# Reading the interface of a minibinder and a universal stress protein

A glutamate stands out on one helix of the target, a negative charge among leucine, alanine and valine side chains. The target is a nucleotide-binding universal stress protein of the UspA family, from Halobacteria, and its partner here is an 87-residue minibinder.

Target sequence: MVVVAAVDRSDRAGRVITEAVALGGAFGEPVHVLHSMKRSTFVDLGVRTAEDGDPVTLDDVRAYGRKVAKDAMEAAGIDADDADGEGDDLPPIERVGLVGDPEEEIVKYAEREDARYIIVLGRKQSPTAKAIFGSVAQSVLLNAPCSVVAPPRALPE

Starting binder sequence: DNDIRENARIFKIKADSLEEAVKTAKKVQEIFRKLYGPPIWVAVLVEVPGEPNVWVYISKDGNIHVTPKPPKSLEDILKILKKLDEQ

Co-folded model of the target and the binder:
């Protein structure tokens, strides 16, 4: 079983990693750090880069997602090259780049990997503040096959 | 109070029993206490197959409140947790 951490490019991504590693260490489970690019974003990138003669591929997007995960790990003070479980204080950490709507891809990945927990970044609360969770976190909570930990509030920049 | 807003963790637990869910919620609270230091509050939606859903609130000092009544909002959760601190 694994702990899934879903990250974006925000400066709060390191916090998601820190929390996922704490849970993974405590439950004795590896951590998989995910980034998923929206399909619409991938299509738009494909059109623009094709106009320049160098169209983006799915492999490029997957590699980009792994770089987003690496940057989030480094923001948490974790060297991605040392995250194979040999540092006695860390669970094993794998980085995964996906293509598809994050709400769907996170849940599908958690099902495939038999995830115990999913950590998602909470969104900044709107002035009307009626939703407990951000849209991605709420969708994951409703559809996930496992326990979900979602921070109730992301700190403002 | 910004401390409770930043240090409350709200999540869902699917478990085989309420007792198991409470044990897990306490373990998650302790994990975050080690990570950030006190205070840490927890509010948990507990789902047990074949049972009505309940909410479990654990204050920074370990006081526990269990109720089937869902909270109305984040502010409602924070008020419940803050009131529980006063015990």
């Amino acid at each position: 079983m694994v702990v899934v951490a879903a990250v974006d490019r925000s400066d709060r991504a390191g916090r998601v990693i820190t929390e996922a590693v704490a849970l993974g260490g405590a439950f004795g489970e590896p951590v998989h750090v995910l980034h998923s690019m929206k399909r619409s974003t991938f299509v738009d990138l494909g059109v623009r880069t094709a106009e320049d003669g160098d169209p983006v591929t799915l492999d490029d997007v997957r590699a980009y997602g792994r770089k987003v995960a690496k940057d989030a790990m480094e923001a948490a003070g974790i060297d991605a090259d040392d995250a194979d479980g040999e540092g006695d204080d860390l669970p094993p950490i794998e980085r995964v780049g996906l293509v598809g709507d994050p709400e769907e891809e996170i849940v599908k990945y958690a099902e495939r990997e038999d995830a115990r927990y999913i950590i998602v970044l909470g969104r900044k609360q709107s002035p009307t503040a009626k939703a407990i969770f951000g849209s991605v976190a709420q969708s994951v909570l409703l559809n996930a096959p496992c326990s979900v930990v979602a921070p109730p509030r992301a700190l403002p920049e | 109070d910004n401390d409770i807003r930043e240090n409350a963790r709200i999540f869902k637990i699917k478990a085989d029993s309420l007792e198991e869910a409470v044990k897990t919620a306490k373990k998650v609270q302790e994990i975050f206490r080690k990570l950030y230091g006190p205070p840490i509050w927890v509010a948990v939606l507990v789902e047990v197959p074949g049972e009505p859903n309940v909410w479990v609130y654990i204050s920074k000092d370990g006081n526990i409140h269990v109720t089937p009544k869902p909270p109305k909002s984040l502010e409602d959760i924070l008020k419940i947790l803050k009131k529980l601190d006063e015990q």

Every structure and effect below comes from computational prediction rather than measurement. Mutations are always in the binder, and each design is compared with the baseline, the best design up to that point.

## F11->L + P38->R

What does F11->L + P38->R do to affinity for the target?

Result: It raises predicted affinity. On the binder's first strand, L11 rests against target V149 as the phenylalanine did, while loop position 38 makes no lasting contact with either side chain. Binder F32 gains packing against target L23 and V149, and a hydrogen bond to the target's A144 backbone passes from binder K14 to K12. The smaller leucine may let F32 settle in, though neither mutation is tested alone. Both enter the baseline.

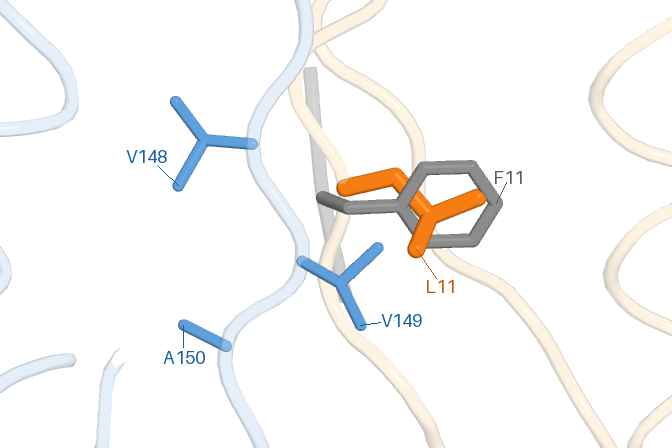
F11->L near target V148, V149 and A150, with the old side chain gray, the new one orange and target residues blue. Throughout, dashed lines are the polar contacts of just the one model drawn; the text counts only contacts that most of the models share.

## F32->K

Does F32->K leave the binder's affinity intact?

Result: No, predicted affinity drops sharply. F32, on the binder's second helix, lies against target E19, L23 and V149; with lysine, the binder cannot be placed reliably. Lysine could in principle pair with the glutamate, but burying a charge beside leucine and valine probably costs much more. F32 stays.

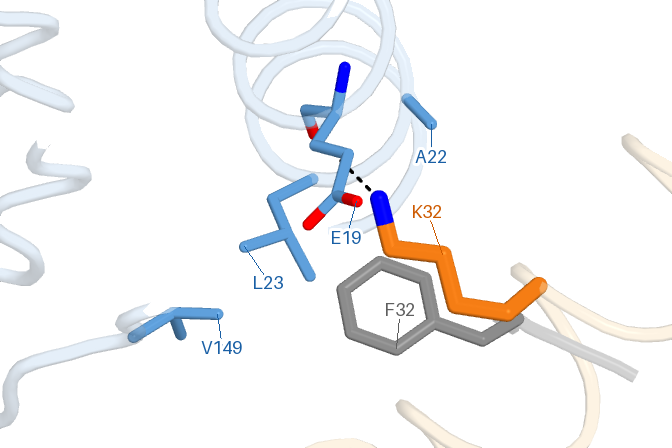
F32->K beside target E19, A22, L23 and V149.

## K27->Y + F32->R

Could K27->Y + F32->R strengthen binding?

Result: No, it is predicted to weaken binding greatly. In the baseline, binder K27 leans on target F27 from the same helix as F32. The mutant has no dependable docked arrangement, so its contacts cannot be read. Another positive charge at position 32 is the likely cause, although the tyrosine's part is unknown. Neither mutation is kept.

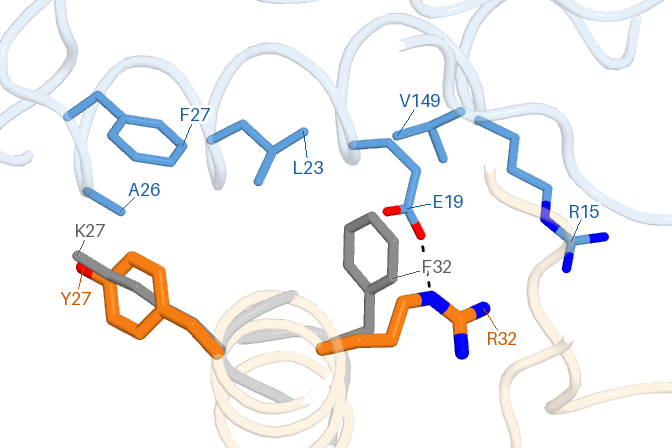
K27->Y + F32->R with target E19, L23, A26, F27 and V149.

## S73->E

Is S73->E deleterious to binding?

Result: No, it is predicted to be advantageous. The serine, in a binder loop, only grazes target K130 and I132. Glutamate lies against K130, and neighbouring binder L74 gains a backbone-to-backbone hydrogen bond with that lysine. A longer, negative side chain plausibly suits this positive neighbour, although no salt bridge appears. E73 joins the baseline.

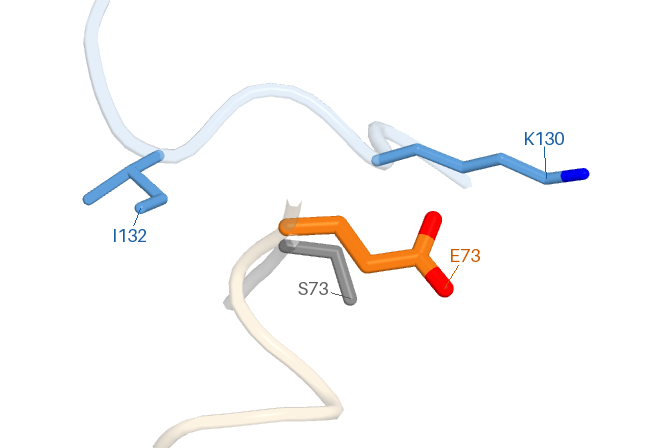
S73->E next to target K130 and I132.

## V28->Y

How does V28->Y alter the interaction between binder and target?

Result: The modelled interaction is diminished. V28, on the binder's second helix, touches target Y117. Tyrosine keeps that contact, adds a hydrogen bond to it and reaches target F27. These gains do not explain the decline; perhaps the large polar ring is awkward to accommodate. Valine remains.

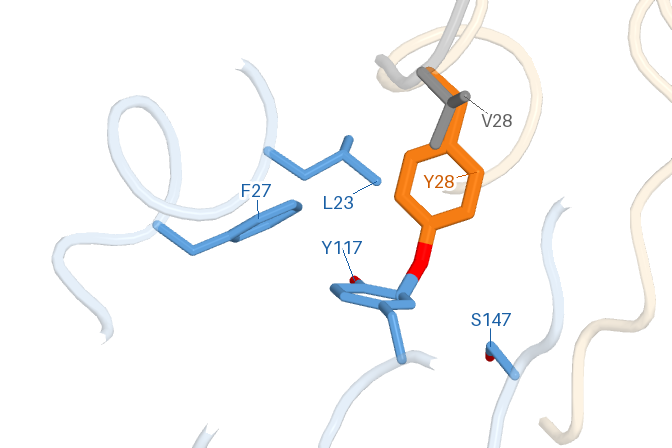
V28->Y among target L23, F27, Y117 and S147.

## K12->M

If we introduce K12->M, should we expect the binder to improve?

Result: No, expect a decline. Methionine preserves the first strand's backbone pairing with target V148 and its packing against target L141. It cannot make the lysine's hydrogen bonds to the target backbone at L141 and A144, and it no longer packs against V148. Binder K14 picks up the A144 bond, while binder L74 loses its bond to target K130. The lysine's amino group seems to matter, and K12 is retained.

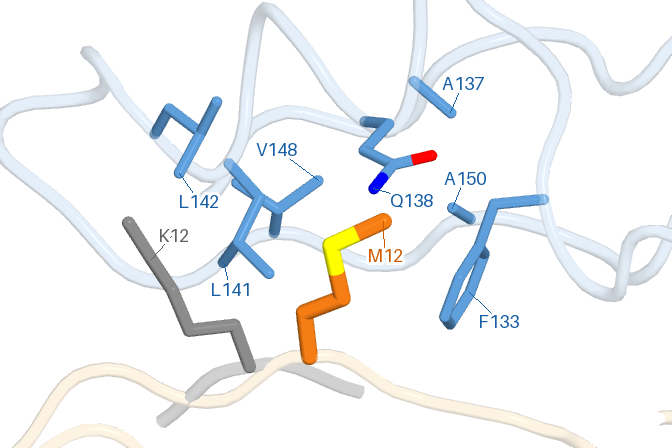
K12->M with target Q138, L141, L142 and V148.

## T24->W

What does T24->W do to affinity?

Result: It leaves predicted affinity about where it was. T24, on the binder's second helix, brushes target Y117, whereas tryptophan settles against target F27. This position apparently has room for a large ring but gains little from it. The baseline keeps threonine.

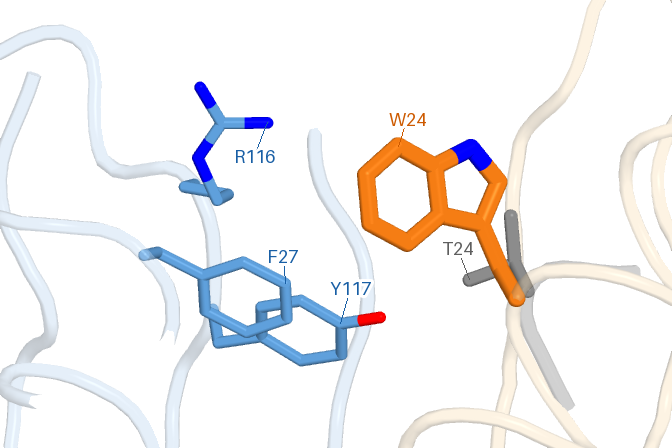
T24->W near target F27, R116 and Y117.

## L74->P

Does affinity survive L74->P intact?

Result: No, computed affinity drops. In the binder's loop, L74 forms a backbone hydrogen bond with target K130. Proline touches target A131 and I132 instead, and binder E73 also loses contact with K130. Proline lacks an amide hydrogen and restricts the backbone, either of which could disturb this arrangement. The mutation is set aside.

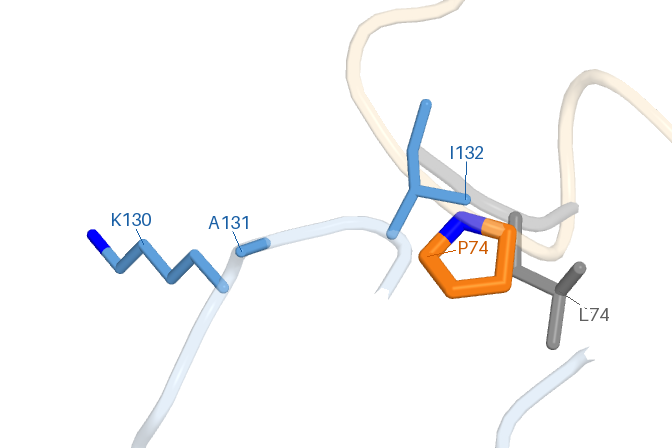
L74->P alongside target K130, A131 and I132.

## K14->Q + F32->V

Could K14->Q + F32->V boost binding?

Result: No, it is expected to reduce binding. On the binder's first strand, K14 rests on target P145 and C146; glutamine keeps the C146 contact and hydrogen-bonds to its backbone. Valine at position 32 loses the phenylalanine's contacts with target E19, L23 and V149, and binder K12 stops packing against target V148. Valine is probably too short for this patch, but the mutations cannot be judged separately. Neither is carried forward.

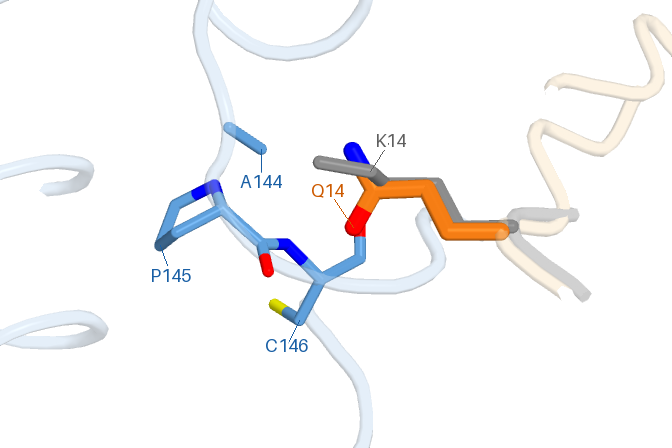
K14->Q beside target A144, P145 and C146.

## A8->Q + R9->K

Is A8->Q + R9->K deleterious to binding?

Result: Yes, it is predicted to be strongly deleterious. Locally, the first strand changes little: position 8 still skims target P152, and position 9 keeps its salt bridge to target E19. The binder shifts, however. Its L74 and I77 meet target F133 and Q138, while its K12, P71 and E73 lose packing against target V148, I132 and K130, respectively. The shift may account for the decline, but cannot be assigned to either mutation. The baseline stands.

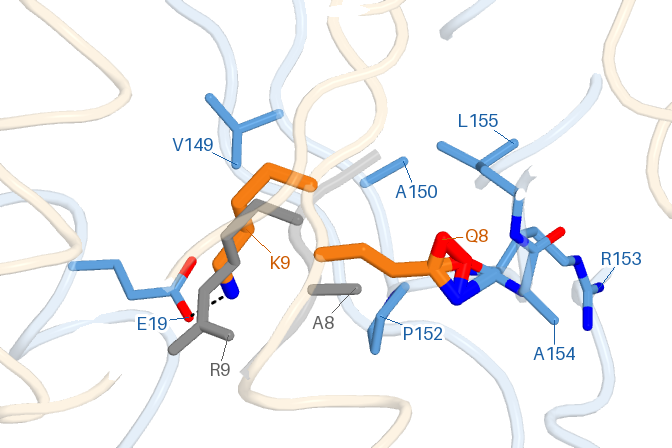
A8->Q + R9->K with target E19, A150, P152 and R153.

## R9->L

How does R9->L alter the interaction?

Result: The predicted interaction is enhanced. This strand position gives up its salt bridge to target E19 and packs against target P152, a natural partner for leucine. The binder shifts, so that the backbone of its R5 bonds to target R123, and its E6 gains packing and a backbone hydrogen bond with target R153.

In exchange, binder K12 loses its packing against target L141 and its bond to A144, and binder I31 leaves target L23. The new contacts apparently outweigh these losses. L9 becomes part of the baseline.

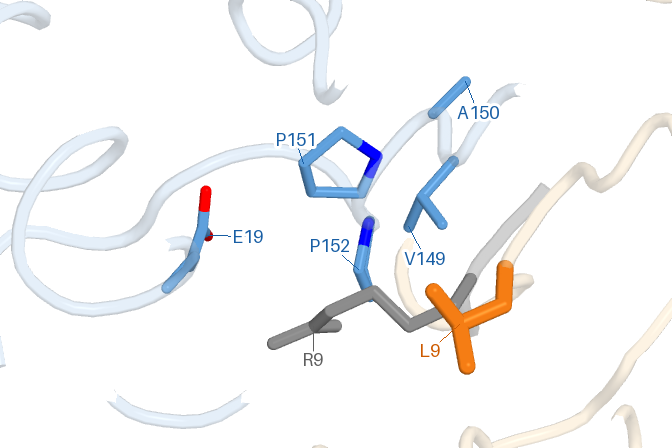
R9->L near target E19, P151 and P152.

## I10->Y + I80->L

Should we expect I10->Y + I80->L to improve the binder?

Result: No, expect a steep decline. On the first strand, tyrosine keeps the isoleucine's contact with target F133 and backbone bond with A150, and adds target I132. On the third helix, position 80 loses its faint contact with target Q138, L141 and L142.

Binder K12 recovers its L141 packing and A144 bond, and binder L74 meets I132, but binder K27 and V28 part from target A26 and F27, respectively. A loosened second helix may be responsible, through either mutation or both. Neither is adopted.

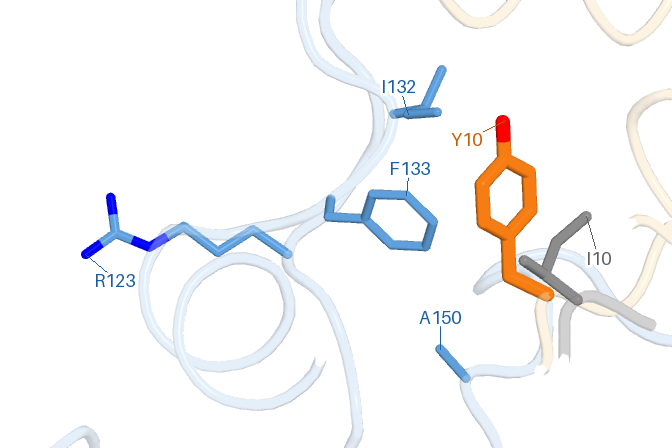
I10->Y among target R123, I132, F133 and A150.

## V28->L

What does V28->L do to affinity for the target?

Result: Predicted affinity is essentially unchanged. In the current baseline, V28 touches target L23 and F27, and leucine does the same. Binder I10 gains packing against target A150 and binder Y36 bonds to the target's P152 backbone, while binder I31 loses target A22. A modestly larger aliphatic side chain seems easier to fit than tyrosine, although their baselines differ. V28 stays.

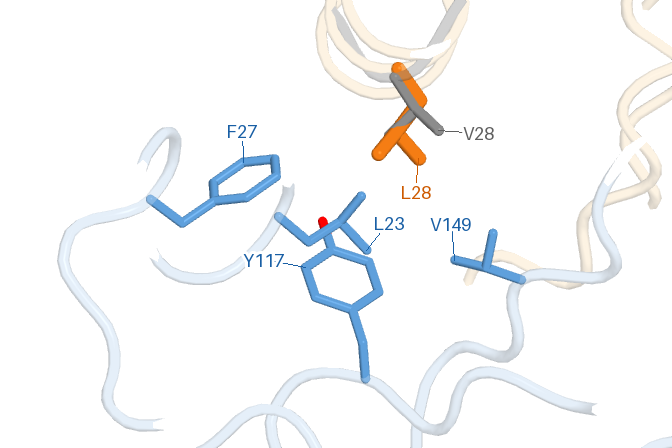
V28->L with target L23, F27, Y117 and V149.

## R5->W + K12->Y

Does R5->W + K12->Y leave affinity intact?

Result: No, modelled affinity falls a long way. On the first helix, tryptophan keeps the backbone bond to target R123 and adds contact with Q125. Tyrosine at position 12 holds on to target V148 but loses the hydrogen bond to the L141 backbone.

Binder I10, K14 and I31 gain contacts, while binder E6, Y36 and R38 lose some around target P152 and R153. The missing L141 bond echoes K12->M, though tryptophan may share the blame. Both mutations are dropped.

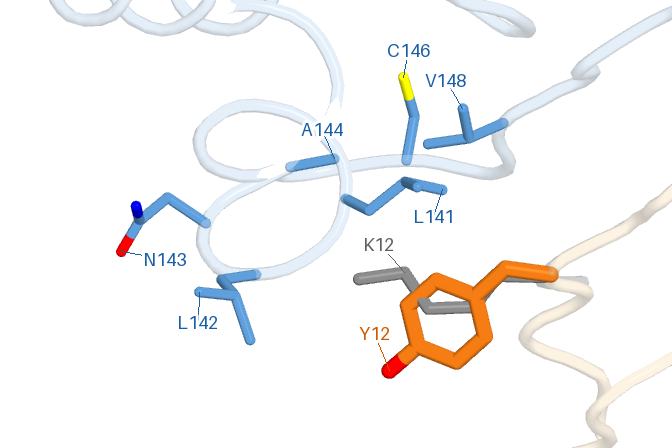
K12->Y beside target L141, L142, A144 and V148.

## L11->N

Could L11->N tighten binding?

Result: No, it is predicted to weaken binding. Asparagine still touches target V149 from the first strand and adds a hydrogen bond to target Y117. However, binder F32 loses target V149 and P152, and binder K12 loses packing against target V148. A polar amide probably supports this hydrophobic cluster less well than leucine, which is retained.

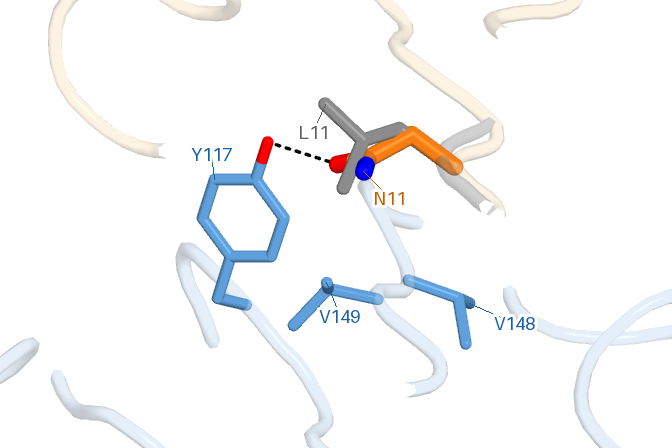
L11->N near target Y117, V148 and V149.

## R9->L + F11->L + P38->R + S73->E

The best design overall carries these four mutations and is predicted to bind far better than the starting design.

Final binder sequence: DNDIRENALILKIKADSLEEAVKTAKKVQEIFRKLYGRPIWVAVLVEVPGEPNVWVYISKDGNIHVTPKPPKELEDILKILKKLDEQ

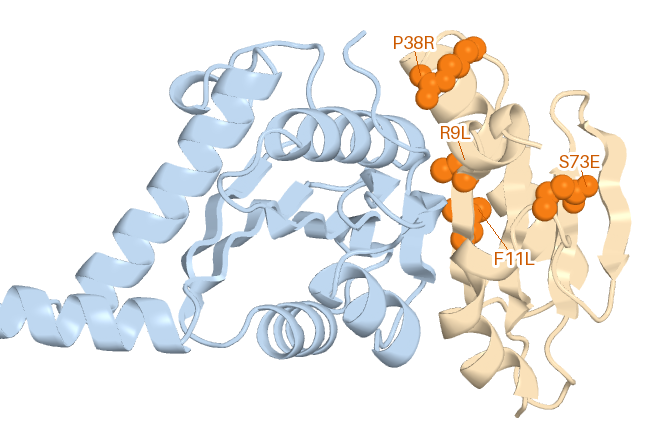
The whole final complex, with the target pale blue, the binder pale orange and side chains that differ from the start as orange spheres.

## What this target wants

The predictions favor a binder strand whose backbone pairs with target V148 and A150. Along it, hydrophobic L9, I10 and L11 meet target P152, F133 and V149, respectively, and K12 donates a hydrogen bond to the target's L141 backbone.

On the binder's second helix, they favor phenylalanine at position 32, covering target E19, L23, V149, P151 and P152. Aliphatic V28, I31 and L35 line up against the target helix, and binder Y36 gives E19 a hydrogen-bond partner. At the margins, binder E6 and R38 engage target R153. Glutamate is favored at binder position 73, although its contact with target K130 is not evident in the final complex.

The predictions argue against a positive charge or, less certainly, a short side chain at binder position 32. They also disfavor replacing K12, asparagine at 11, tyrosine at 28 and proline at 74. Extra contacts alone are a poor guide: a new hydrogen bond can accompany weaker predicted binding, and trading a salt bridge for hydrophobic packing can strengthen it.